User: The target is a Lar family restriction alleviation protein from Aeromonas.

Target sequence: MRKKDVSLKPNAIVTPCPQCGNNTDFRVVAERVAVDGCEVYVECCCGFDPTAENTDYRLEDAMGYVDLGNIQQALRCWNEALAHTVVIH

Starting minibinder: SRELVMKMRGRIVKDKEGERRILDIILVKENGKYDLIIKIYDENGKFLKRIIYKNMSEEDVEKKIREYLNQ

The two are predicted to dock like this:
Amino acid sequence: MRKKDVSLKPNAIVTPCPQCGNNTDFRVVAERVAVDGCEVYVECCCGFDPTAENTDYRLEDAMGYVDLGNIQQALRCWNEALAHTVVIH
Amino acid sequence: SRELVMKMRGRIVKDKEGERRILDIILVKENGKYDLIIKIYDENGKFLKRIIYKNMSEEDVEKKIREYLNQ
Repeated sequence: MRKKDVSLKPNAIVTPCPQCGNNTDFRVVAERVAVDGCEVYVECCCGFDPTAENTDYRLEDAMGYVDLGNIQQALRCWNEALAHTVVIH
Repeated sequence: SRELVMKMRGRIVKDKEGERRILDIILVKENGKYDLIIKIYDENGKFLKRIIYKNMSEEDVEKKIREYLNQ
């Protein structure tokens, strides 16, 4: 398992974490799920992971590198997973 | 600190339009208040929607859960 802390600019296009409101400090996780496959996803620094209930929203990558390209794609997946979450205060 | 208080999985209900839905209900306590998380799936188990109610009182949680389960 690989993990990399990522700090985003305040104007980055990222859906804020619905648990804590965070939109800057994330962790990109690469988890091996097969001999030739990893799932790459984003979790908030508070631990929230919107892809836990549906791993179809995770990036599939054979090597599981946490490079800039995979970070950008995983953030897109974070936004897509959260498009189906509603927060009521 | 967040504390998992309750987790119900696989509750079958009907929505307002009469469609069958599967609900997961998660209740978390934090700082004397509750977050209520409702996960909604279609009858085939496909994830549809997550609703998070923040900072609820215990009374409001009980009322909301009853509403979801009595649909």

Reply: All structures and binding changes discussed here are computed predictions, not laboratory measurements.

User: The first round is R2L. The binder's R2, in a loop, hydrogen-bonds to the target's Q19 and rests against it. After this substitution, how well does the design bind?

Reply: Probably less well than before. The variant cannot be placed reliably on the target, perhaps because leucine cannot supply that hydrogen bond. The starting design remains the reference, the best so far on which each substitution is made.

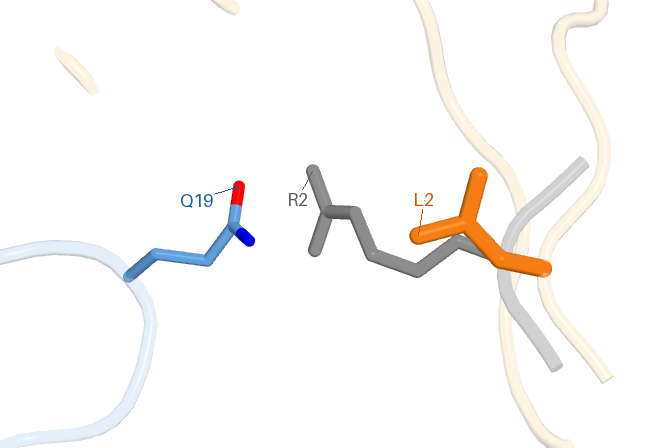
R2L beside target Q19, overlaid on the earlier pose, with the old side chain gray, the new one orange and target residues blue. Here and below, any dashes link polar atoms that lie close in one sampled model; the text counts only contacts that most of the models share.

User: On binder strand 4, R50 forms a salt bridge with target E53, hydrogen-bonds to and lies against T85, and pairs its backbone with H84 and V86. Should R50K be avoided?

Reply: Yes, predicted binding drops, and no dependable binding arrangement emerges. Lysine keeps the charge, but may not reproduce the reach and hydrogen bonding of arginine.

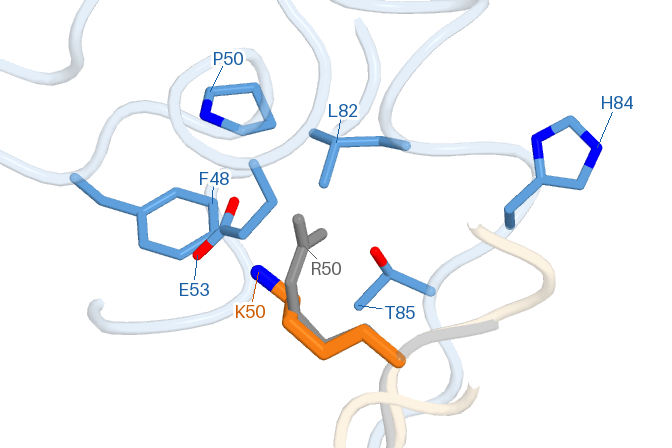
R50K on the earlier pose, near target E53, H84 and T85.

User: L48, on the same strand, only grazes target H84. Is binding enhanced by L48Y?

Reply: No, it is predicted to be essentially unaltered. Tyrosine also just brushes H84, which suggests that this position contributes little. The reference keeps L48.

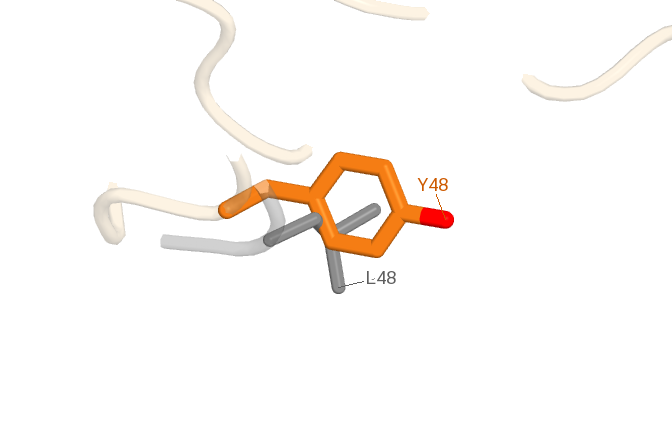
L48Y, with no target residue close enough to be drawn.

User: The binder's loop residue F47 lightly touches target N54 and H84. Would F47L make a stronger or a weaker candidate?

Reply: Weaker, the prediction suggests, and its position on the target is uncertain. The faint contacts of F47 do not readily explain the loss.

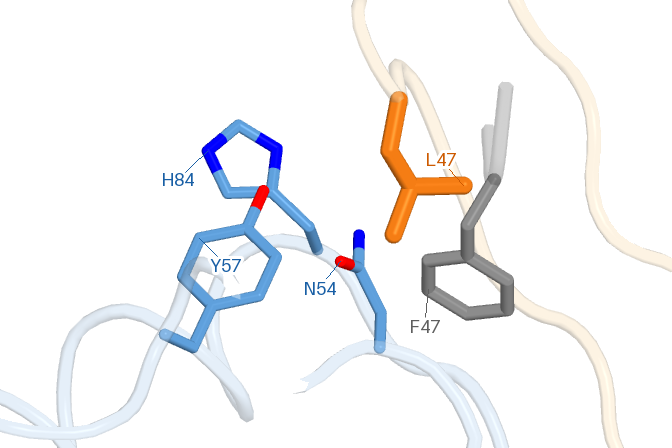
F47L near target N54, Y57 and H84.

User: K54, on binder strand 4, hydrogen-bonds to the backbone of target Q19, lies against V87 and H89, and pairs its backbone with I88. Is K54I expected to increase affinity?

Reply: No, a decrease is expected. There is no trustworthy complex to inspect, but isoleucine branches close to the backbone and may fit poorly while giving up the bond to Q19.

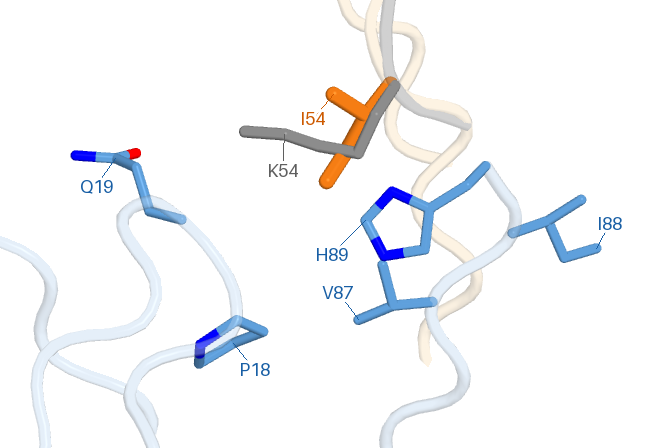
K54I on the earlier pose, near target Q19, V87, I88 and H89.

User: K54Y replaces that same lysine between target Q19 and V87. How well does this variant bind?

Reply: Less well than the reference, according to the prediction, again without a convincing placement. The aromatic ring may be too bulky and rigid for a site that holds a flexible chain.

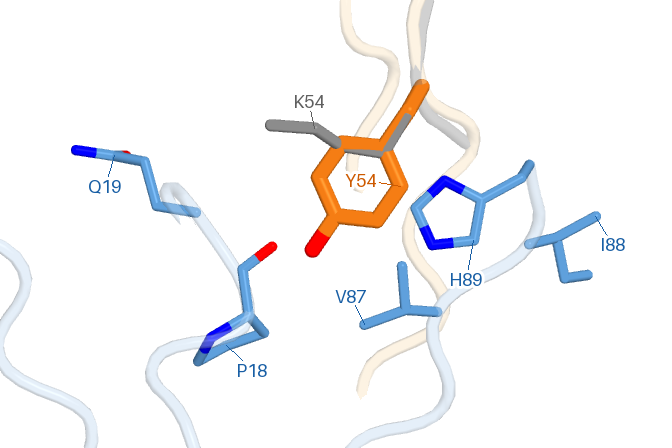
K54Y on the earlier pose, near target Q19, V87, I88 and H89.

User: K49, also on strand 4, leans against target V86. Should K49E be avoided?

Reply: Yes, modelled binding falls, and the binder's placement becomes unreliable. Lysine's hydrocarbon stem can cover a valine, whereas the shorter, negatively charged glutamate is probably a poorer neighbour.

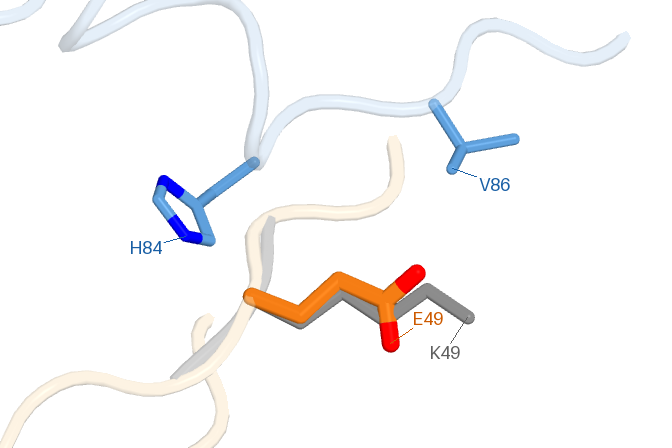
K49E on the earlier pose, beside target H84 and V86.

User: R50L removes the binder arginine that bridges to target E53 and hydrogen-bonds to T85. Does it enhance binding?

Reply: Yes, predicted binding is enhanced, and this becomes the reference. L50 keeps the backbone bonds to target H84 and V86 and still rests on T85. Binder I37 now meets target E53, binder F47 reaches target Y57, and binder K39 trades its salt bridge with E53 for a hydrogen bond to that residue's backbone. Binder R2 and I52 lose their packing against target Q19 and P18, respectively. A compact hydrophobic side chain may let the surrounding surfaces settle together better.

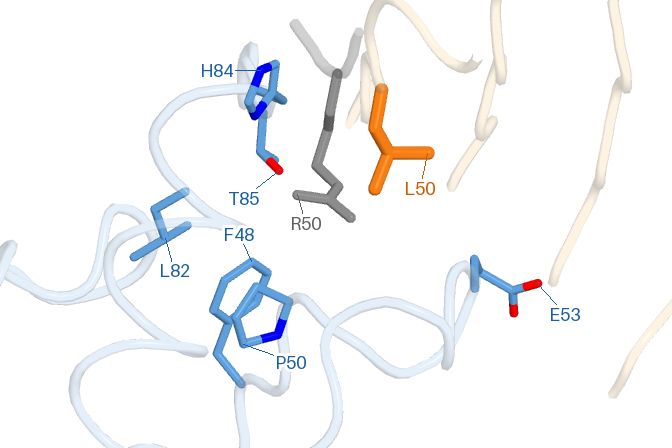
R50L among target F48, P50, E53, H84 and T85.

User: V28, on binder strand 2, has no consistent contact with the target. Would V28K be a stronger or a weaker candidate?

Reply: Stronger, it seems from the prediction. K28 forms a salt bridge with target E53, and binder K39 gains contact with target N54. Lysine probably helps by delivering a positive charge across a gap that valine cannot span. The reference is now V28K/R50L.

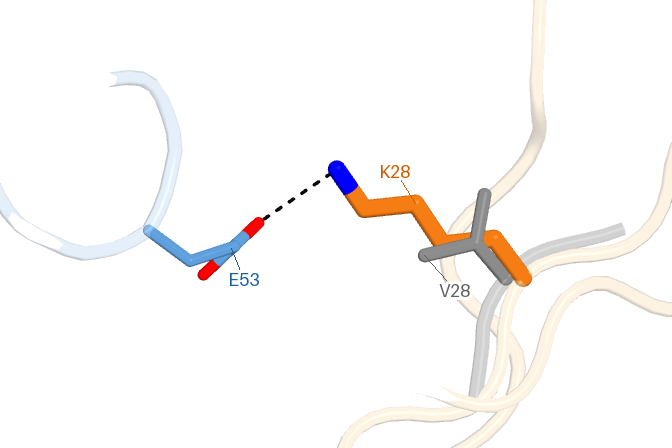
V28K beside target E53.

User: K28L replaces the lysine in that salt bridge to target E53. Is it expected to increase affinity?

Reply: No, affinity is expected to fall. Like valine, leucine makes no lasting target contact, which supports the idea that this position needs charge and reach.

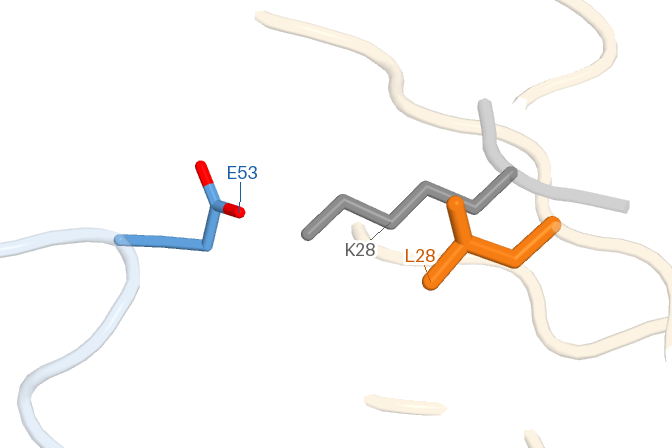
K28L beside target E53.

User: In the reference, the binder's loop residue F47 sits against target Y57 and H84. How well does the design bind after F47Y?

Reply: Probably less well, as modelled. Y47 keeps both partners and adds target N54, but binder K39 loses its own contact with N54. The added hydroxyl may compete with that lysine for space.

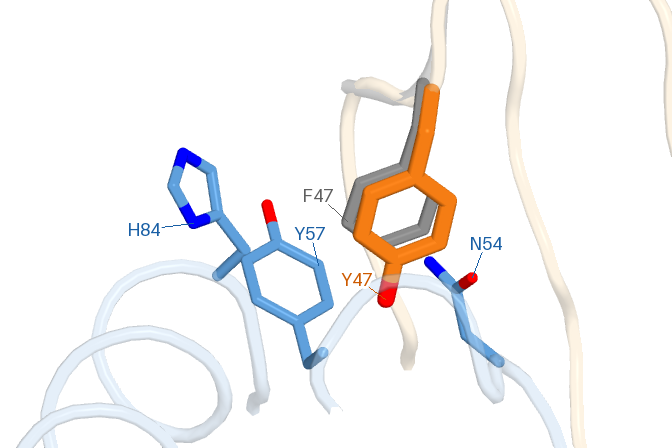
F47Y near target N54, Y57 and H84.

User: Binder L50 rests on target T85 and pairs its backbone with H84 and V86. Should L50K be avoided?

Reply: Yes, predicted binding drops sharply, leaving no reliable bound arrangement. A charged tip probably suits this partly hydrophobic site much less than leucine does.

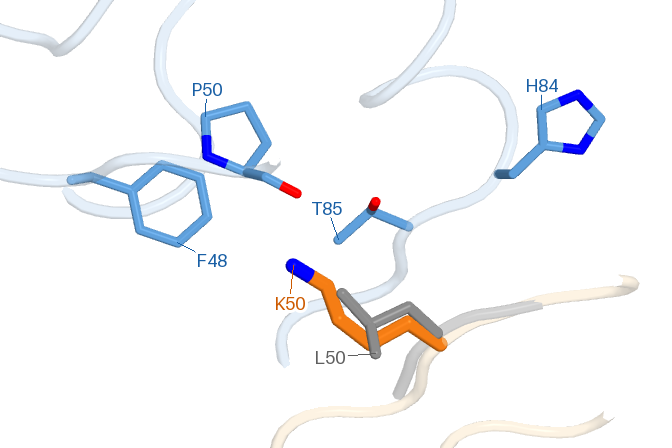
L50K on the earlier pose, near target F48, P50, H84 and T85.

User: K39, on binder strand 3, hydrogen-bonds to the backbone of target E53 and touches N54. Is binding enhanced by K39Y?

Reply: No, it is predicted to be greatly diminished, and the complex is too uncertain to assign contacts. A rigid ring probably cannot copy lysine's approach to the target backbone, and may crowd its neighbours.

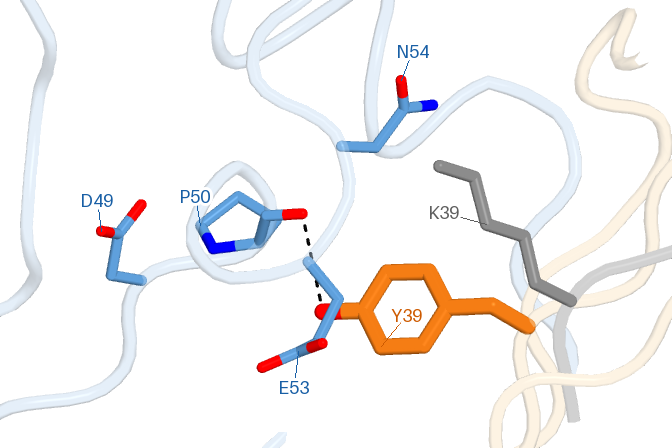
K39Y near target D49, P50, E53 and N54.

User: L50R restores the original arginine in place of the leucine lying on target T85. Is that a stronger or a weaker candidate?

Reply: Far weaker in the prediction, with no credible placement. Arginine bridged to target E53 in the starting design, but binder K28 now does so, and another long, positive side chain may bring crowding and repulsion.

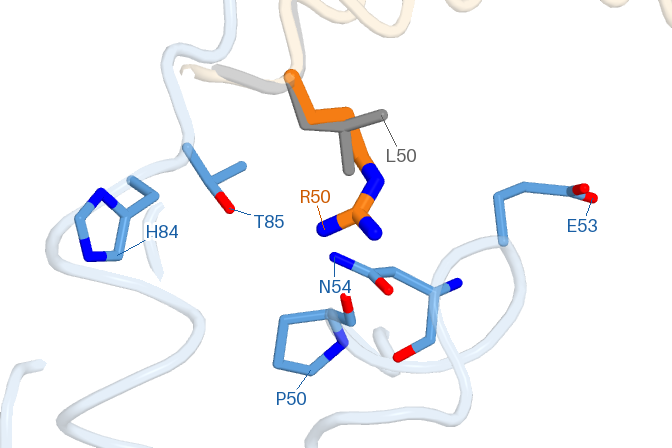
L50R on the earlier pose, near target E53, N54, H84 and T85.

User: Binder K54 now hydrogen-bonds to target Q19, touches H89 and pairs its backbone with I88. Is K54L expected to increase affinity?

Reply: Yes, an increase is expected, and K54L joins the reference. L54 nestles against target Q19 and V87 and keeps the backbone bond to I88, while binder I52 gains contact with target T85. Leucine's shape may fit where those of isoleucine and tyrosine do not. However, those substitutions were made in the starting design, so the comparison is imperfect.

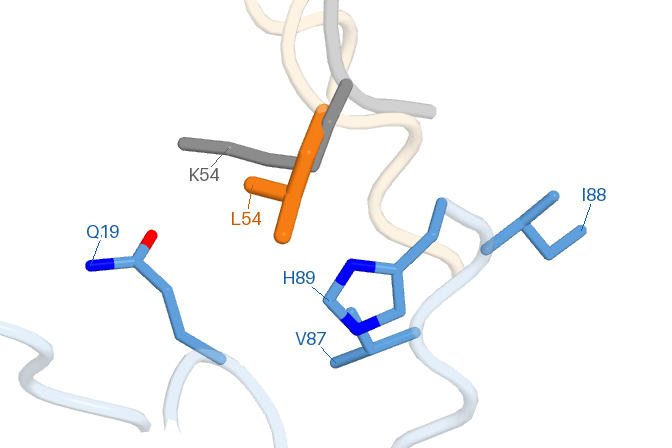
K54L near target Q19, V87, I88 and H89.

User: At this point, K49 on binder strand 4 only skims target H84 and V86. How well does the design bind after K49I?

Reply: Probably better than before, by the prediction, so K49I is carried forward. I49 packs against target V86. Isoleucine favors strands and offers valine a nonpolar partner, an explanation that also fits the loss with glutamate.

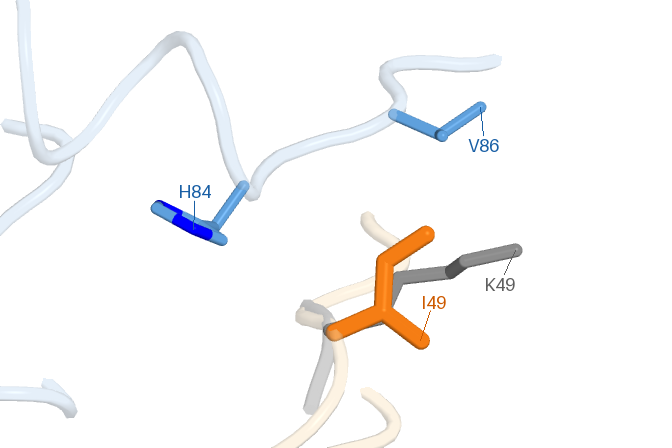
K49I beside target H84 and V86.

User: L50F puts a ring where the binder's leucine meets target T85, between the backbone bonds to H84 and V86. Should it be avoided?

Reply: Yes, computed binding falls steeply. F50 retains those contacts and also reaches target E53 and N54, but binder I37 loses touch with E53. The ring may intrude on the arrangement around that glutamate, so hydrophobicity alone seems insufficient.

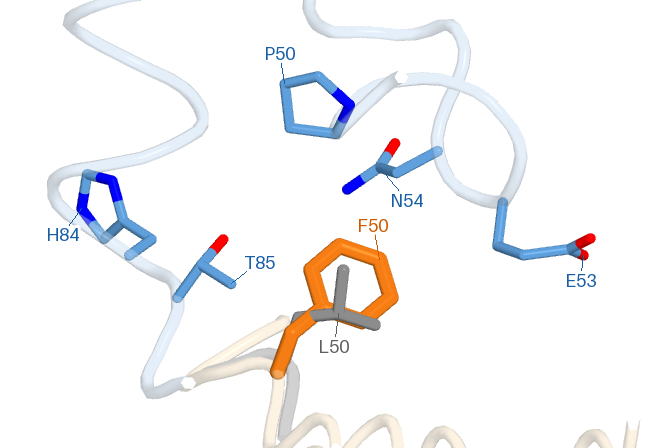
L50F near target E53, N54, H84 and T85.

User: The binder's F47 now lies against target N54, Y57 and H84. Does F47A enhance binding?

Reply: No, predicted binding is much diminished. A47 retains only a glancing contact with N54. A methyl group is probably too small to cover the surface that the ring spans.

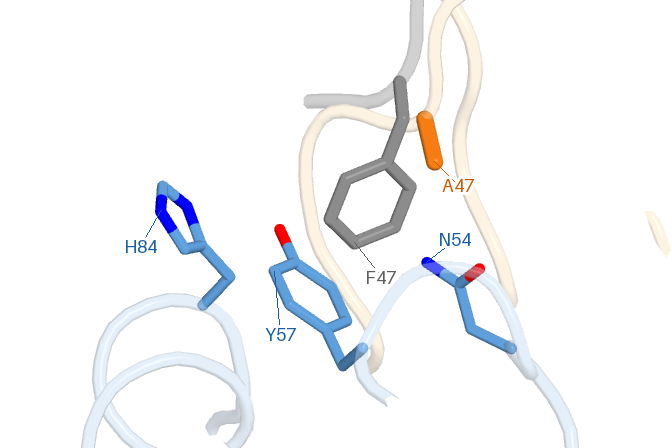
F47A near target N54, Y57 and H84.

User: K28Q swaps the strand 2 lysine, salt-bridged to target E53, for glutamine. Would this candidate be stronger or weaker?

Reply: Much weaker, the prediction indicates. Q28 hardly reaches E53, the binder shifts on the target, and binder K7 also loses a salt bridge to E53. A neutral polar group apparently cannot replace the charge, which may help hold the whole binder in position.

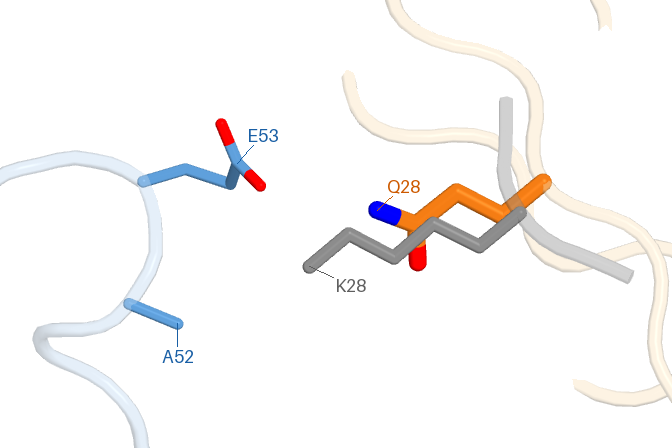
K28Q beside target A52 and E53.

User: Which design comes out best overall?

Reply: V28K/K49I/R50L/K54L, which is predicted to bind far better than the starting design and has a confidently modelled interface.

Final sequence: SRELVMKMRGRIVKDKEGERRILDIILKKENGKYDLIIKIYDENGKFLILIIYLNMSEEDVEKKIREYLNQ

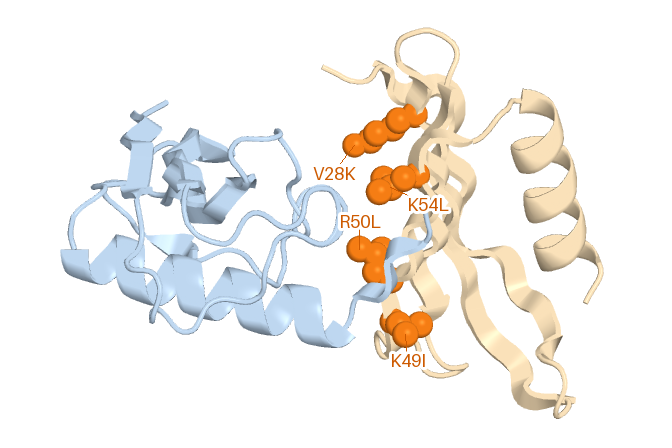
The final complex, with the target pale blue, the binder pale orange and the side chains that differ from the start as orange spheres.

User: What does this target want from a binder?

Reply: The predictions favor a binder strand that pairs with the target's C-terminal stretch, through backbone bonds from binder positions 50, 52 and 54 to target H84, V86 and I88. Largely hydrophobic side chains line this pairing. Binder I49 covers target V86, L50 covers T85, I52 meets F48 and T85, Y53 meets I88, and L54 meets Q19 and V87.

They also favor lysines around target E53. Binder K7 and K28 form salt bridges to it and K39 bonds to its backbone, while binder I26 and I37 pack alongside. Nearby, phenylalanine at binder position 47 spans target N54, Y57 and H84, and fares better than leucine, tyrosine or alanine.

On the binder, the predictions argue against uncharged residues at 28, tyrosine at 39, glutamate at 49, and positive or aromatic side chains at 50. Isoleucine and tyrosine at 54 are also disfavored, at least in the starting design. At both 50 and 54, leucine is the best of the residues tried.